# Designing a minibinder for an ATLF-like domain

This site on an ATLF-like domain-containing protein from Paenibacillus larvae poses a mixed chemical problem. Nonpolar side chains on its helices lie beside a short strand and loops, with acidic residues scattered among them. A binder has to cover greasy surface without stranding polar groups away from water.

Target sequence: MVHRTETLLEQFISHIPRNILVGSVEKMNQDAAFIFTDNSLVFYDGNPDDLGFYNPAKKNLIIQINHEGHILKKDEVINTLFHEFGHTVDDLLFDNISLEKEFNEIYEEEKDNITIEEYIKEDSVEFFGGVFGYLYSPNLQQREQIQREAPKTCEFIKNLVENYPSL

Starting minibinder, 81 residues: MARRYKSIEEVLERLEELLDEDDREVLERAVDEDPEFKAAFTIRVNFVKYKNGLGEISDEELVEIGRKMAEKARERGFEAR

Computed backbone of the complex, before any changes:
């Protein structure tokens, strides 16, 4: 069990831009920033149907490794982790920029081009989180697909990342 | 044997008691001088603390993390003083 998550942590740490990783961890919950659990998300005030979530009130991430009695595949856990970290970045580093007019205009323009995942089309916040997650995914095919399907959103996010104060 | 830590600083204080002198010195230097290293260390400690949702980590788990991270700090060029 621990060995599966060790690989996951290495992939996460190595694929997230260094300035973003440091900036986010500094602003996250210092007691409980990253929670990997086989418990229902109800124990963390989340939706039991979800595979993970970012809690803006507690500034932490909760990611399931087991859901409804079934061990999740590594790729599912990785996708959820990167997606929910996208919400963390949006909230803690960019002050919910996904709700701002400029991002919403790009979201409305590009949301209908998405085939990689239906859920990220639901609103601009999910679009930011989802596109961020695929843009920095350890899966090359996911990175290539999201850049083809949402090029302006990806460029917007890359510019945010590149301009975030570096160490 | 297992306890809950409220910050990375508390974890480091405990590791000062548990690690040998060379590992302790290398780890402390890397955490103080390399923010990326500190972030990586924090993430690993938080993972072990909360893998079952309990928020606790044993001394044995901390020592394992501390030794591994001291090795990684040496790979980054940090040495004991």
């Amino acid at each position: 069990m621990v060995h599966r998550t060790e690989t996951l942590l290495e992939q996460f740490i190595s694929h997230i831009p260094r300035n973003i990783l440091v900036g986010s961890v500094e602003k996250m919950n210092q007691d409980a920033a990253f929670i990997f659990t086989d418990n229902s998300l109800v124990f963390y005030d989340g939706n039991p149907d979800d595979l993970g979530f970012y809690n803006p009130a507690k500034k932490n991430l909760i990611i399931q490794i087991n859901h409804e009695g079934h061990i999740l595949k590594k790729d599912e856990v990785i996708n959820t982790l990167f997606h929910e970290f996208g919400h963390t970045v949006d909230d803690l580093l960019f002050d919910n920029i996904s709700l701002e007019k400029e991002f919403n205009e790009i979201y409305e323009e590009e949301k209908d081009n998405i085939t990689i995942e239906e859920y990220i089309k639901e609103d601009s916040v999910e679009f930011f989180g989802g596109v961020f997650g695929y843009l920095y995914s350890p899966n090359l095919q996911q990175r290539e697909q999201i850049q083809r399907e949402a090029p302006k959103t990806c460029e917007f996010i890359k510019n945010l990342v590149e301009n975030y104060p570096s160490l | 044997m297992a306890r809950r830590y409220k910050s990375i600083e508390e974890v480091l204080e405990r590791l000062e008691e548990l690690l040998d002198e060379d590992d302790r010195e290398v780890l402390e230097r890397a955490v103080d001088e390399d923010p990326e290293f500190k972030a990586a260390f924090t993430i690993r400690v938080n993972f072990v603390k909360y893998k079952n949702g309990l928020g606790e980590i044993s001394d044995e788990e901390l020592v394992e993390i501390g030794r591994k991270m001291a090795e990684k700090a040496r790979e980054r060029g940090f040495e004991a003083r």

All structures and binding outcomes here are computed predictions, and none has been measured at the bench. Each step makes changes to the parent sequence, meaning the best design so far, and is compared with it.

## Binder helix 3 and its surroundings

Step 1 makes E36L and R44Y, and predicted binding is far stronger. The starting design has no reliable placement on the target, whereas this variant docks through helix 3. Binder L36 rests against target R18 and V22, and binder Y44 covers target L9 and I13. Trading charged side chains for ones that bury easily probably suits this largely nonpolar surface, though their separate contributions are unknown. Both changes are carried forward.

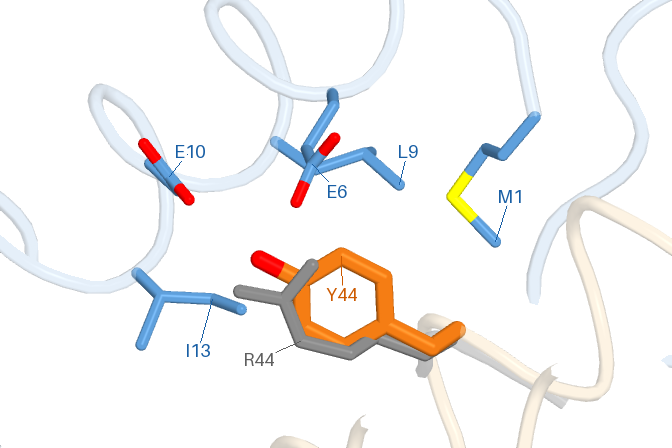
R44Y is shown with the old side chain in gray, the new one in orange, and target residues including L9 and I13 in blue. Dashes in these pictures mark polar contacts in a single prediction; the text goes by what most predictions agree on, which may be fewer bonds.

Step 2 combines P35F, L36A, A40L and N46Q, and ranks far worse, with no dependable bound structure. In the parent, binder P35 and L36 meet target V22, and binder A40 meets target I13. Binder N46 hydrogen-bonds to the backbone of target A33 and F34. Glutamine's extra carbon could put the amide out of register, but the reshaped helical contacts could also be responsible.

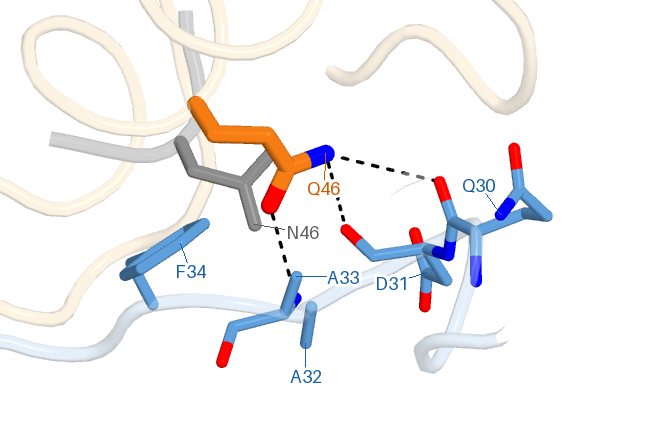
N46Q is shown beside target residues Q30 through F34.

With K51Q and N52D, step 3 gives weaker predicted binding. Binder K51, at the end of helix 3, only grazes target F36, and the glutamine also makes just glancing contacts. Binder N52, in the following loop, has no regular partner, but an aspartate there sits close to target D38. Repulsion between these acids is a plausible cost. The parent sequence stays.

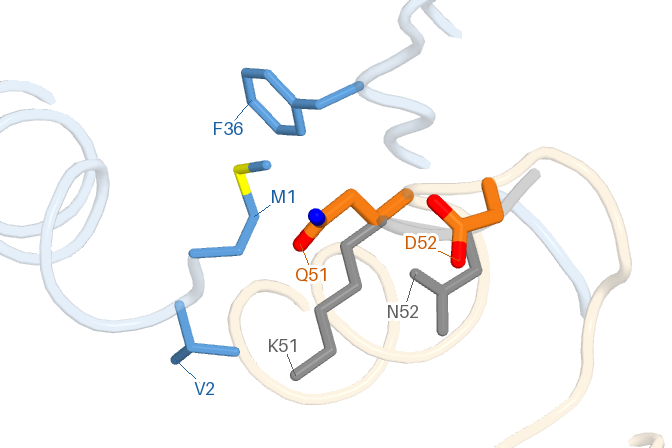
K51Q and N52D appear with target M1, V2 and F36.

Step 4 pairs K51Q with K68E and ranks about the same. Binder Q51 skims target M1 and F36. On helix 4, binder K68 gives up a salt bridge to target E6 and leaves a like charge near it. That sounds costly, so either the bridge contributes little or the other change offsets its loss. The variant is not adopted.

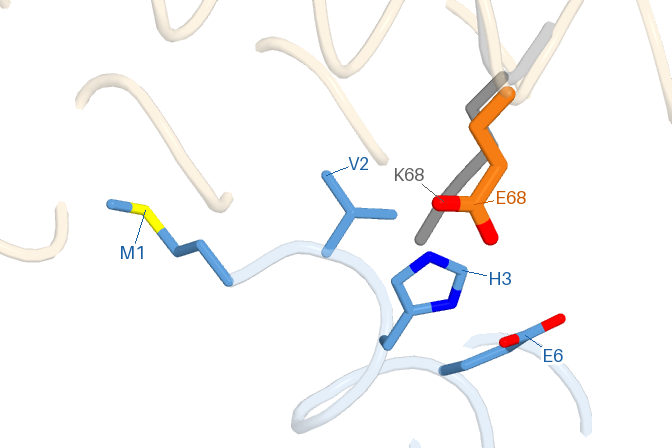
K68E is drawn near target M1, V2, H3 and E6.

## The target's strand and nonpolar helical face

N46R and E64I make predicted binding far weaker in step 5, and the binder cannot be placed with confidence. Binder E64, on helix 4, has no lasting contact in the parent, while binder N46 fits against target A32 and F34 and bonds to the backbone there. Suspicion therefore falls on the arginine, which is probably too long to reproduce asparagine's geometry.

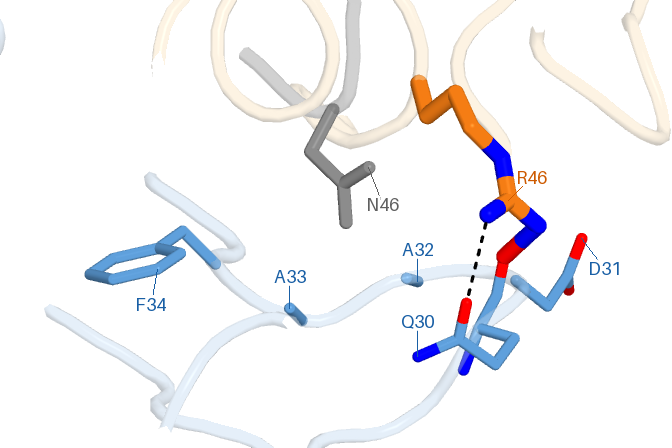
N46R is shown with target Q30, D31, A32, A33 and F34.

Step 6 introduces A39Y and A40Y, ranks far worse, and yields no convincing complex. In the parent, binder A39 lies against target V22 and V25, and binder A40 against target I13. Where a methyl group already reaches the target, there may be little spare room, and adjacent tyrosines could hold helix 3 off the surface.

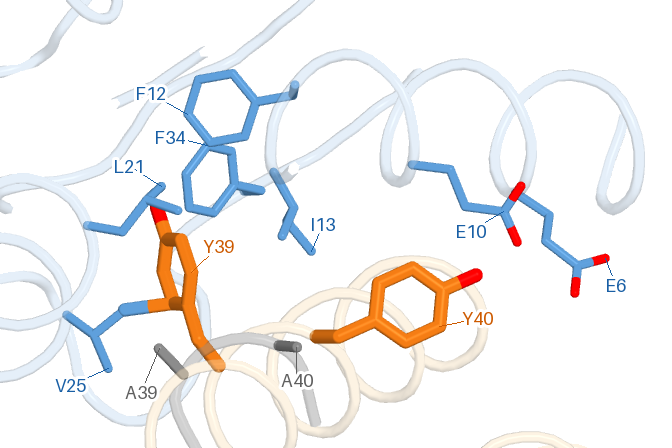
A39Y and A40Y appear among target residues including F12, I13, L21 and V25.

Step 7 brings I43K, Y50F, I65Y and K72I, and predicted binding is far weaker, with the docking left uncertain. Binder I43 normally nests among target L9, F12, I13, L21, V25 and F34, where burying a lysine's charge should be expensive. The variant also removes the binder Y50 hydroxyl that bonds to target D31 and the binder K72 charge that pairs with target E10, and it enlarges the noncontacting binder I65. I43K is a likely cause but is not isolated.

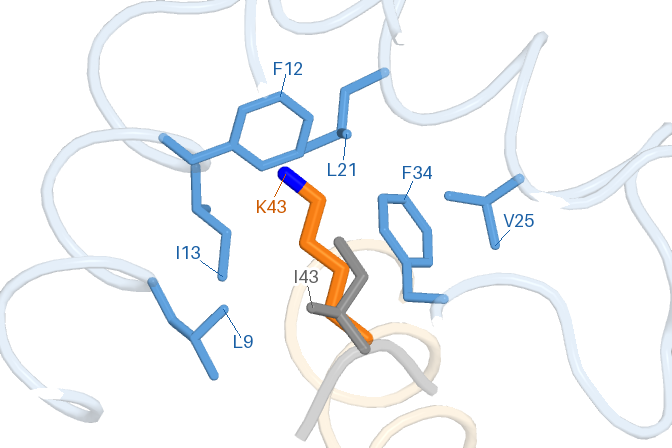
I43K is overlaid on the parent's pose among target L9, F12, I13, L21, V25 and F34.

In step 8, K49R with Y50V ranks far worse. Binder R49 preserves the lysine's salt bridge and backbone hydrogen bond to target D31. Binder V50 still touches target I35, but loses the tyrosine's reach to target A32 and D31. Elsewhere, binder N46 lets go of target F34, and binder I43 of target F12. The shorter side chain at 50 may unsettle how helix 3 sits along the strand.

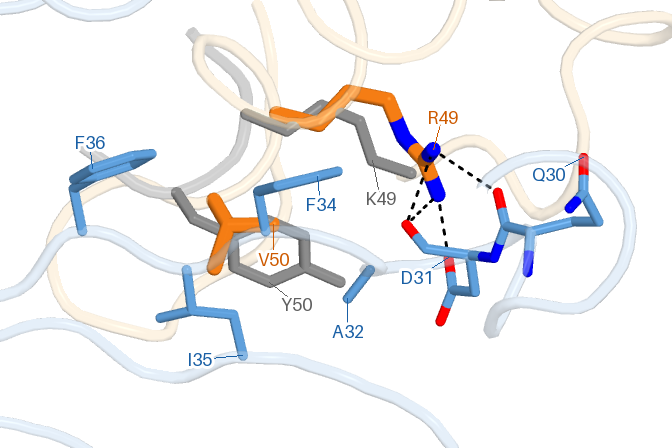
K49R and Y50V are drawn with target residues including D31, A32 and I35.

Step 9 tries A40E, F47M, K68L and K72L, and ranks worse. Binder E40 still meets target I13, though it brings a charge to a nonpolar partner. Binder M47 keeps the phenylalanine's contacts with target T5 and L9 but not F36. The leucines lose the salt bridges to target E6 and E10, and binder I43 slips off target F12. Any of these losses could contribute.

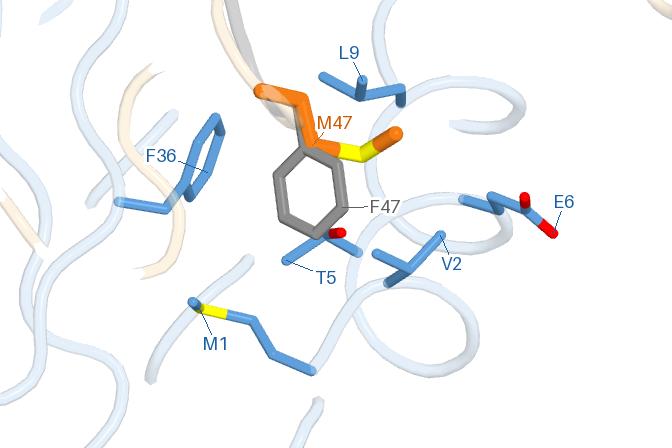
F47M is shown near target residues including T5, L9 and F36.

For A39V and N46R in step 10, predicted binding is far weaker and no trustworthy arrangement emerges. Valine adds a branch where binder A39 faces target V22 and V25, and arginine again displaces the amide that bonds to the target's backbone. The shared result with step 5 points toward N46R without clearing A39V. The parent sequence is still the one from step 1.

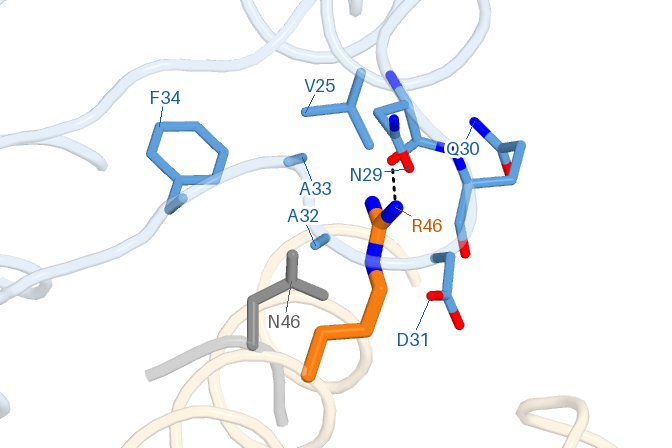
N46R appears with target V25 and the stretch from N29 to F34.

## The target's N-terminus and first helix

Step 11 makes F47A, K51Q, I65L and K68E, and ranks better. Binder A47 only brushes target T5, L9 and F36, which the ring used to cover, and new contacts form at the target's N-terminus. Binder Q51 hydrogen-bonds to target H3 and makes a backbone hydrogen bond with target R4, while binder L65 and E68 press against target V2. Binder E64 gains a bond to the backbone of target M1, and binder K72 a salt bridge to target E6.

Because K51Q and K68E together are neutral in step 4, the gain appears to need F47A, I65L or both. Removing the ring may make room for the target's N-terminal segment. All four changes enter the parent sequence.

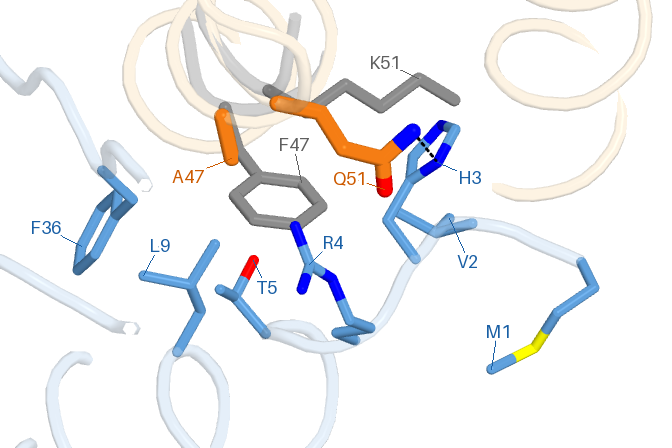
F47A and K51Q are shown with target M1 through T5, L9 and F36.

S7N, Y44D, A47L and E68D leave step 12 ranking far worse, without a credible docked structure. Aspartate replaces the binder Y44 ring that covers target L9 and I13, probably a poor exchange on nonpolar surface flanked by acids. Leucine may also crowd the space opened at binder 47. Binder S7 has only a fleeting contact with target Q30, and binder E68 rests on target V2, but neither of those changes can be excluded as a cause.

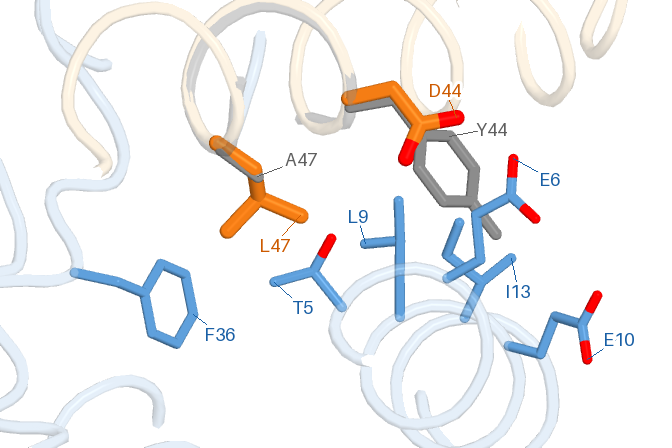
Y44D and A47L appear with target residues including E6, L9, E10 and I13.

Step 13 makes A40T and V45L, and predicted binding becomes stronger. Binder T40 sits against target I13 as the alanine did, and binder 45 has no consistent target contact before or after. Nearby, binder Y44 gains packing with target E6, and binder N46 with target A33. A small adjustment of helix 3 is possible, although the changed residues' own contacts do not explain the gain. Both changes are kept.

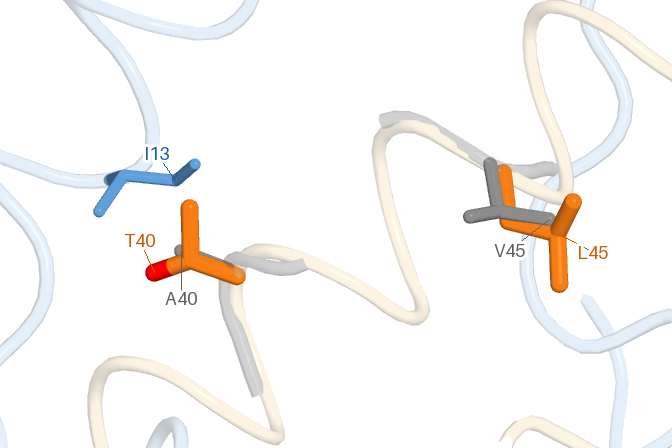
A40T and V45L are drawn with target I13.

## The target's D31 loop and the interface rim

Step 14, with A39Y, K49Y, Y50F and E64D, ranks far worse. Binder Y39 retains target V22 and V25 and reaches target E26, so a ring there does not by itself prevent docking. Binder Y49 loses the salt bridge and hydrogen bond to target D31, binder F50 leaves target A32 and I35, and binder D64 loses a faint touch on target V2. Binder R4, T42 and Y44 also lose contacts with target D31, V25 and E6, respectively. A loosened hold on the loop plausibly accounts for part of the drop.

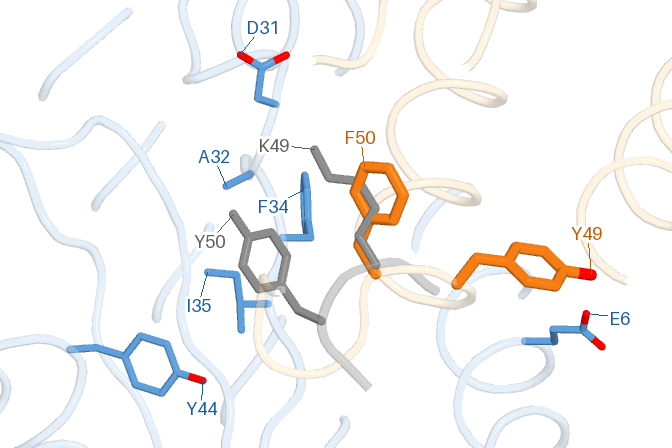
K49Y and Y50F are shown beside target residues including D31, A32 and I35.

I8V, D22E, L54T and E75A give stronger predicted binding in step 15. These positions lie in binder helix 1, helix 2, a loop and helix 4, and none steadily touches the target in either form. Binder K6, however, now lies against target D31 with a backbone-to-backbone hydrogen bond, and binder N46 adds a bond to the backbone of target Q30. The benefit looks indirect and cannot be assigned to one change. The whole set is carried forward.

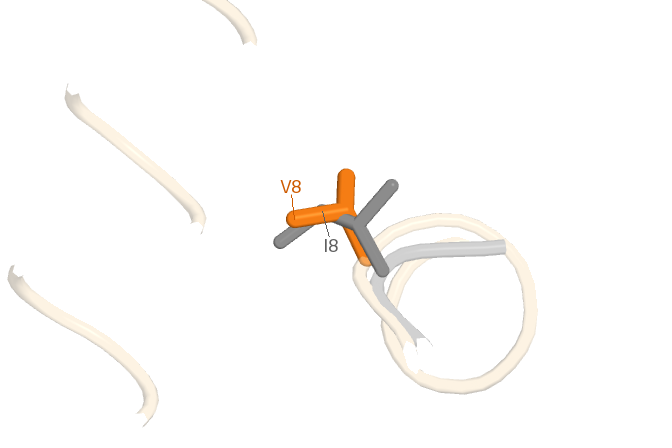
I8V is shown with no target residue near enough to draw.

Step 16 pairs Y50I with E68Y, and predicted binding is far weaker. Binder Y68 exchanges contacts with target M1 for packing on target V2 and E6 and hydrogen bonds to target E6 and E10, and binder Q51 gains a bond to target T5. Meanwhile, binder I50 keeps target I35 but loses A32, binder K6 releases target D31, and binder N46 no longer rests against target F34. Losses along the loop and strand seem to outweigh the new contacts.

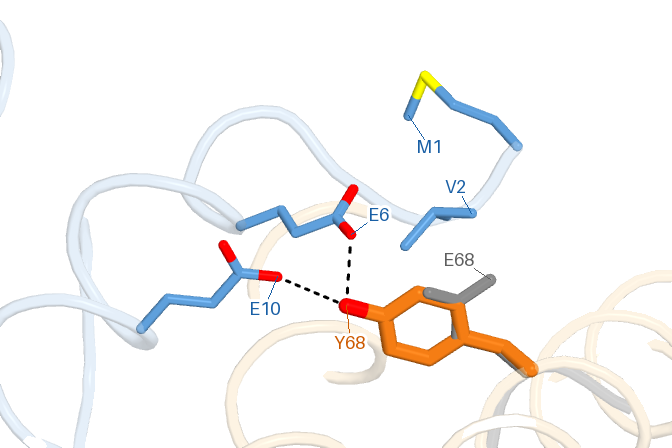
E68Y appears with target M1, V2, E6 and E10.

With Y44I and Y50V, step 17 ranks far worse. Binder Y44 spans target H3, E6, L9 and I13, whereas isoleucine holds none of them. Binder V50 touches target I35 and F36 but misses A32. Hydrogen bonds from binder K6, N46 and Q51 to target D31, Q30 and R4, respectively, also disappear. Being hydrophobic is apparently insufficient when a side chain lacks tyrosine's reach, though the two changes are not separated.

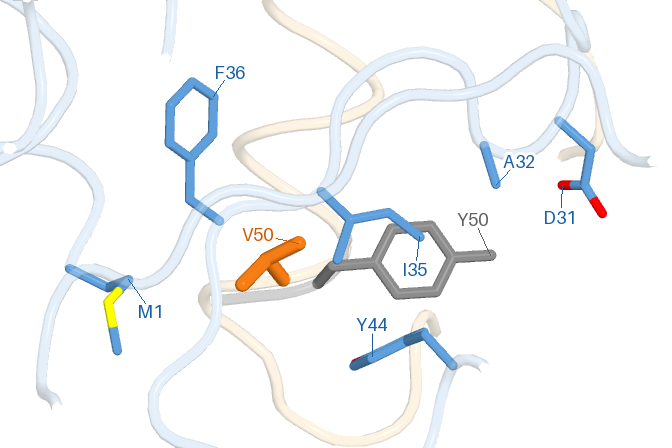
Y50V is drawn with target residues including D31, A32, I35 and F36.

## The whole interface

The best design is the one from step 15. It ranks far better than the start, has a confidently predicted interface, and carries I8V, D22E, E36L, A40T, R44Y, V45L, F47A, K51Q, L54T, I65L, K68E and E75A.

Final sequence: MARRYKSVEEVLERLEELLDEEDREVLERAVDEDPLFKATFTIYLNAVKYQNGTGEISDEELVELGREMAEKARARGFEAR

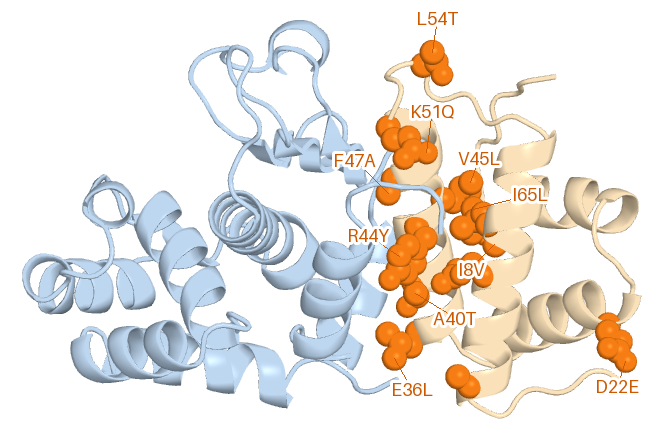
The final complex has the target in pale blue, the binder in pale orange, and side chains that differ from the start as orange spheres.

The predictions favor a mostly nonpolar helix 3 face against target L9, I13, V22, V25 and F34. On the binder, that means leucine at 36, isoleucine at 43 and tyrosine at 44, with compact residues at 39 and 40. Along the target's loop and strand, they favor binder N46 for backbone hydrogen bonds, a positive charge at binder 49 for target D31, and binder Y50 across target A32 and I35. Near the target's N-terminus, a small residue at binder 47 does well alongside Q51, L65 and E68, while binder K72 pairs with target E10.

The predictions argue against charge at binder 43 or 44, bulk at both 39 and 40, an acid at 52, and replacing N46 or Y50. Every variant that alters either of those last two ranks far worse. Since changes always come in groups, such repeated patterns are firmer guidance than any single step.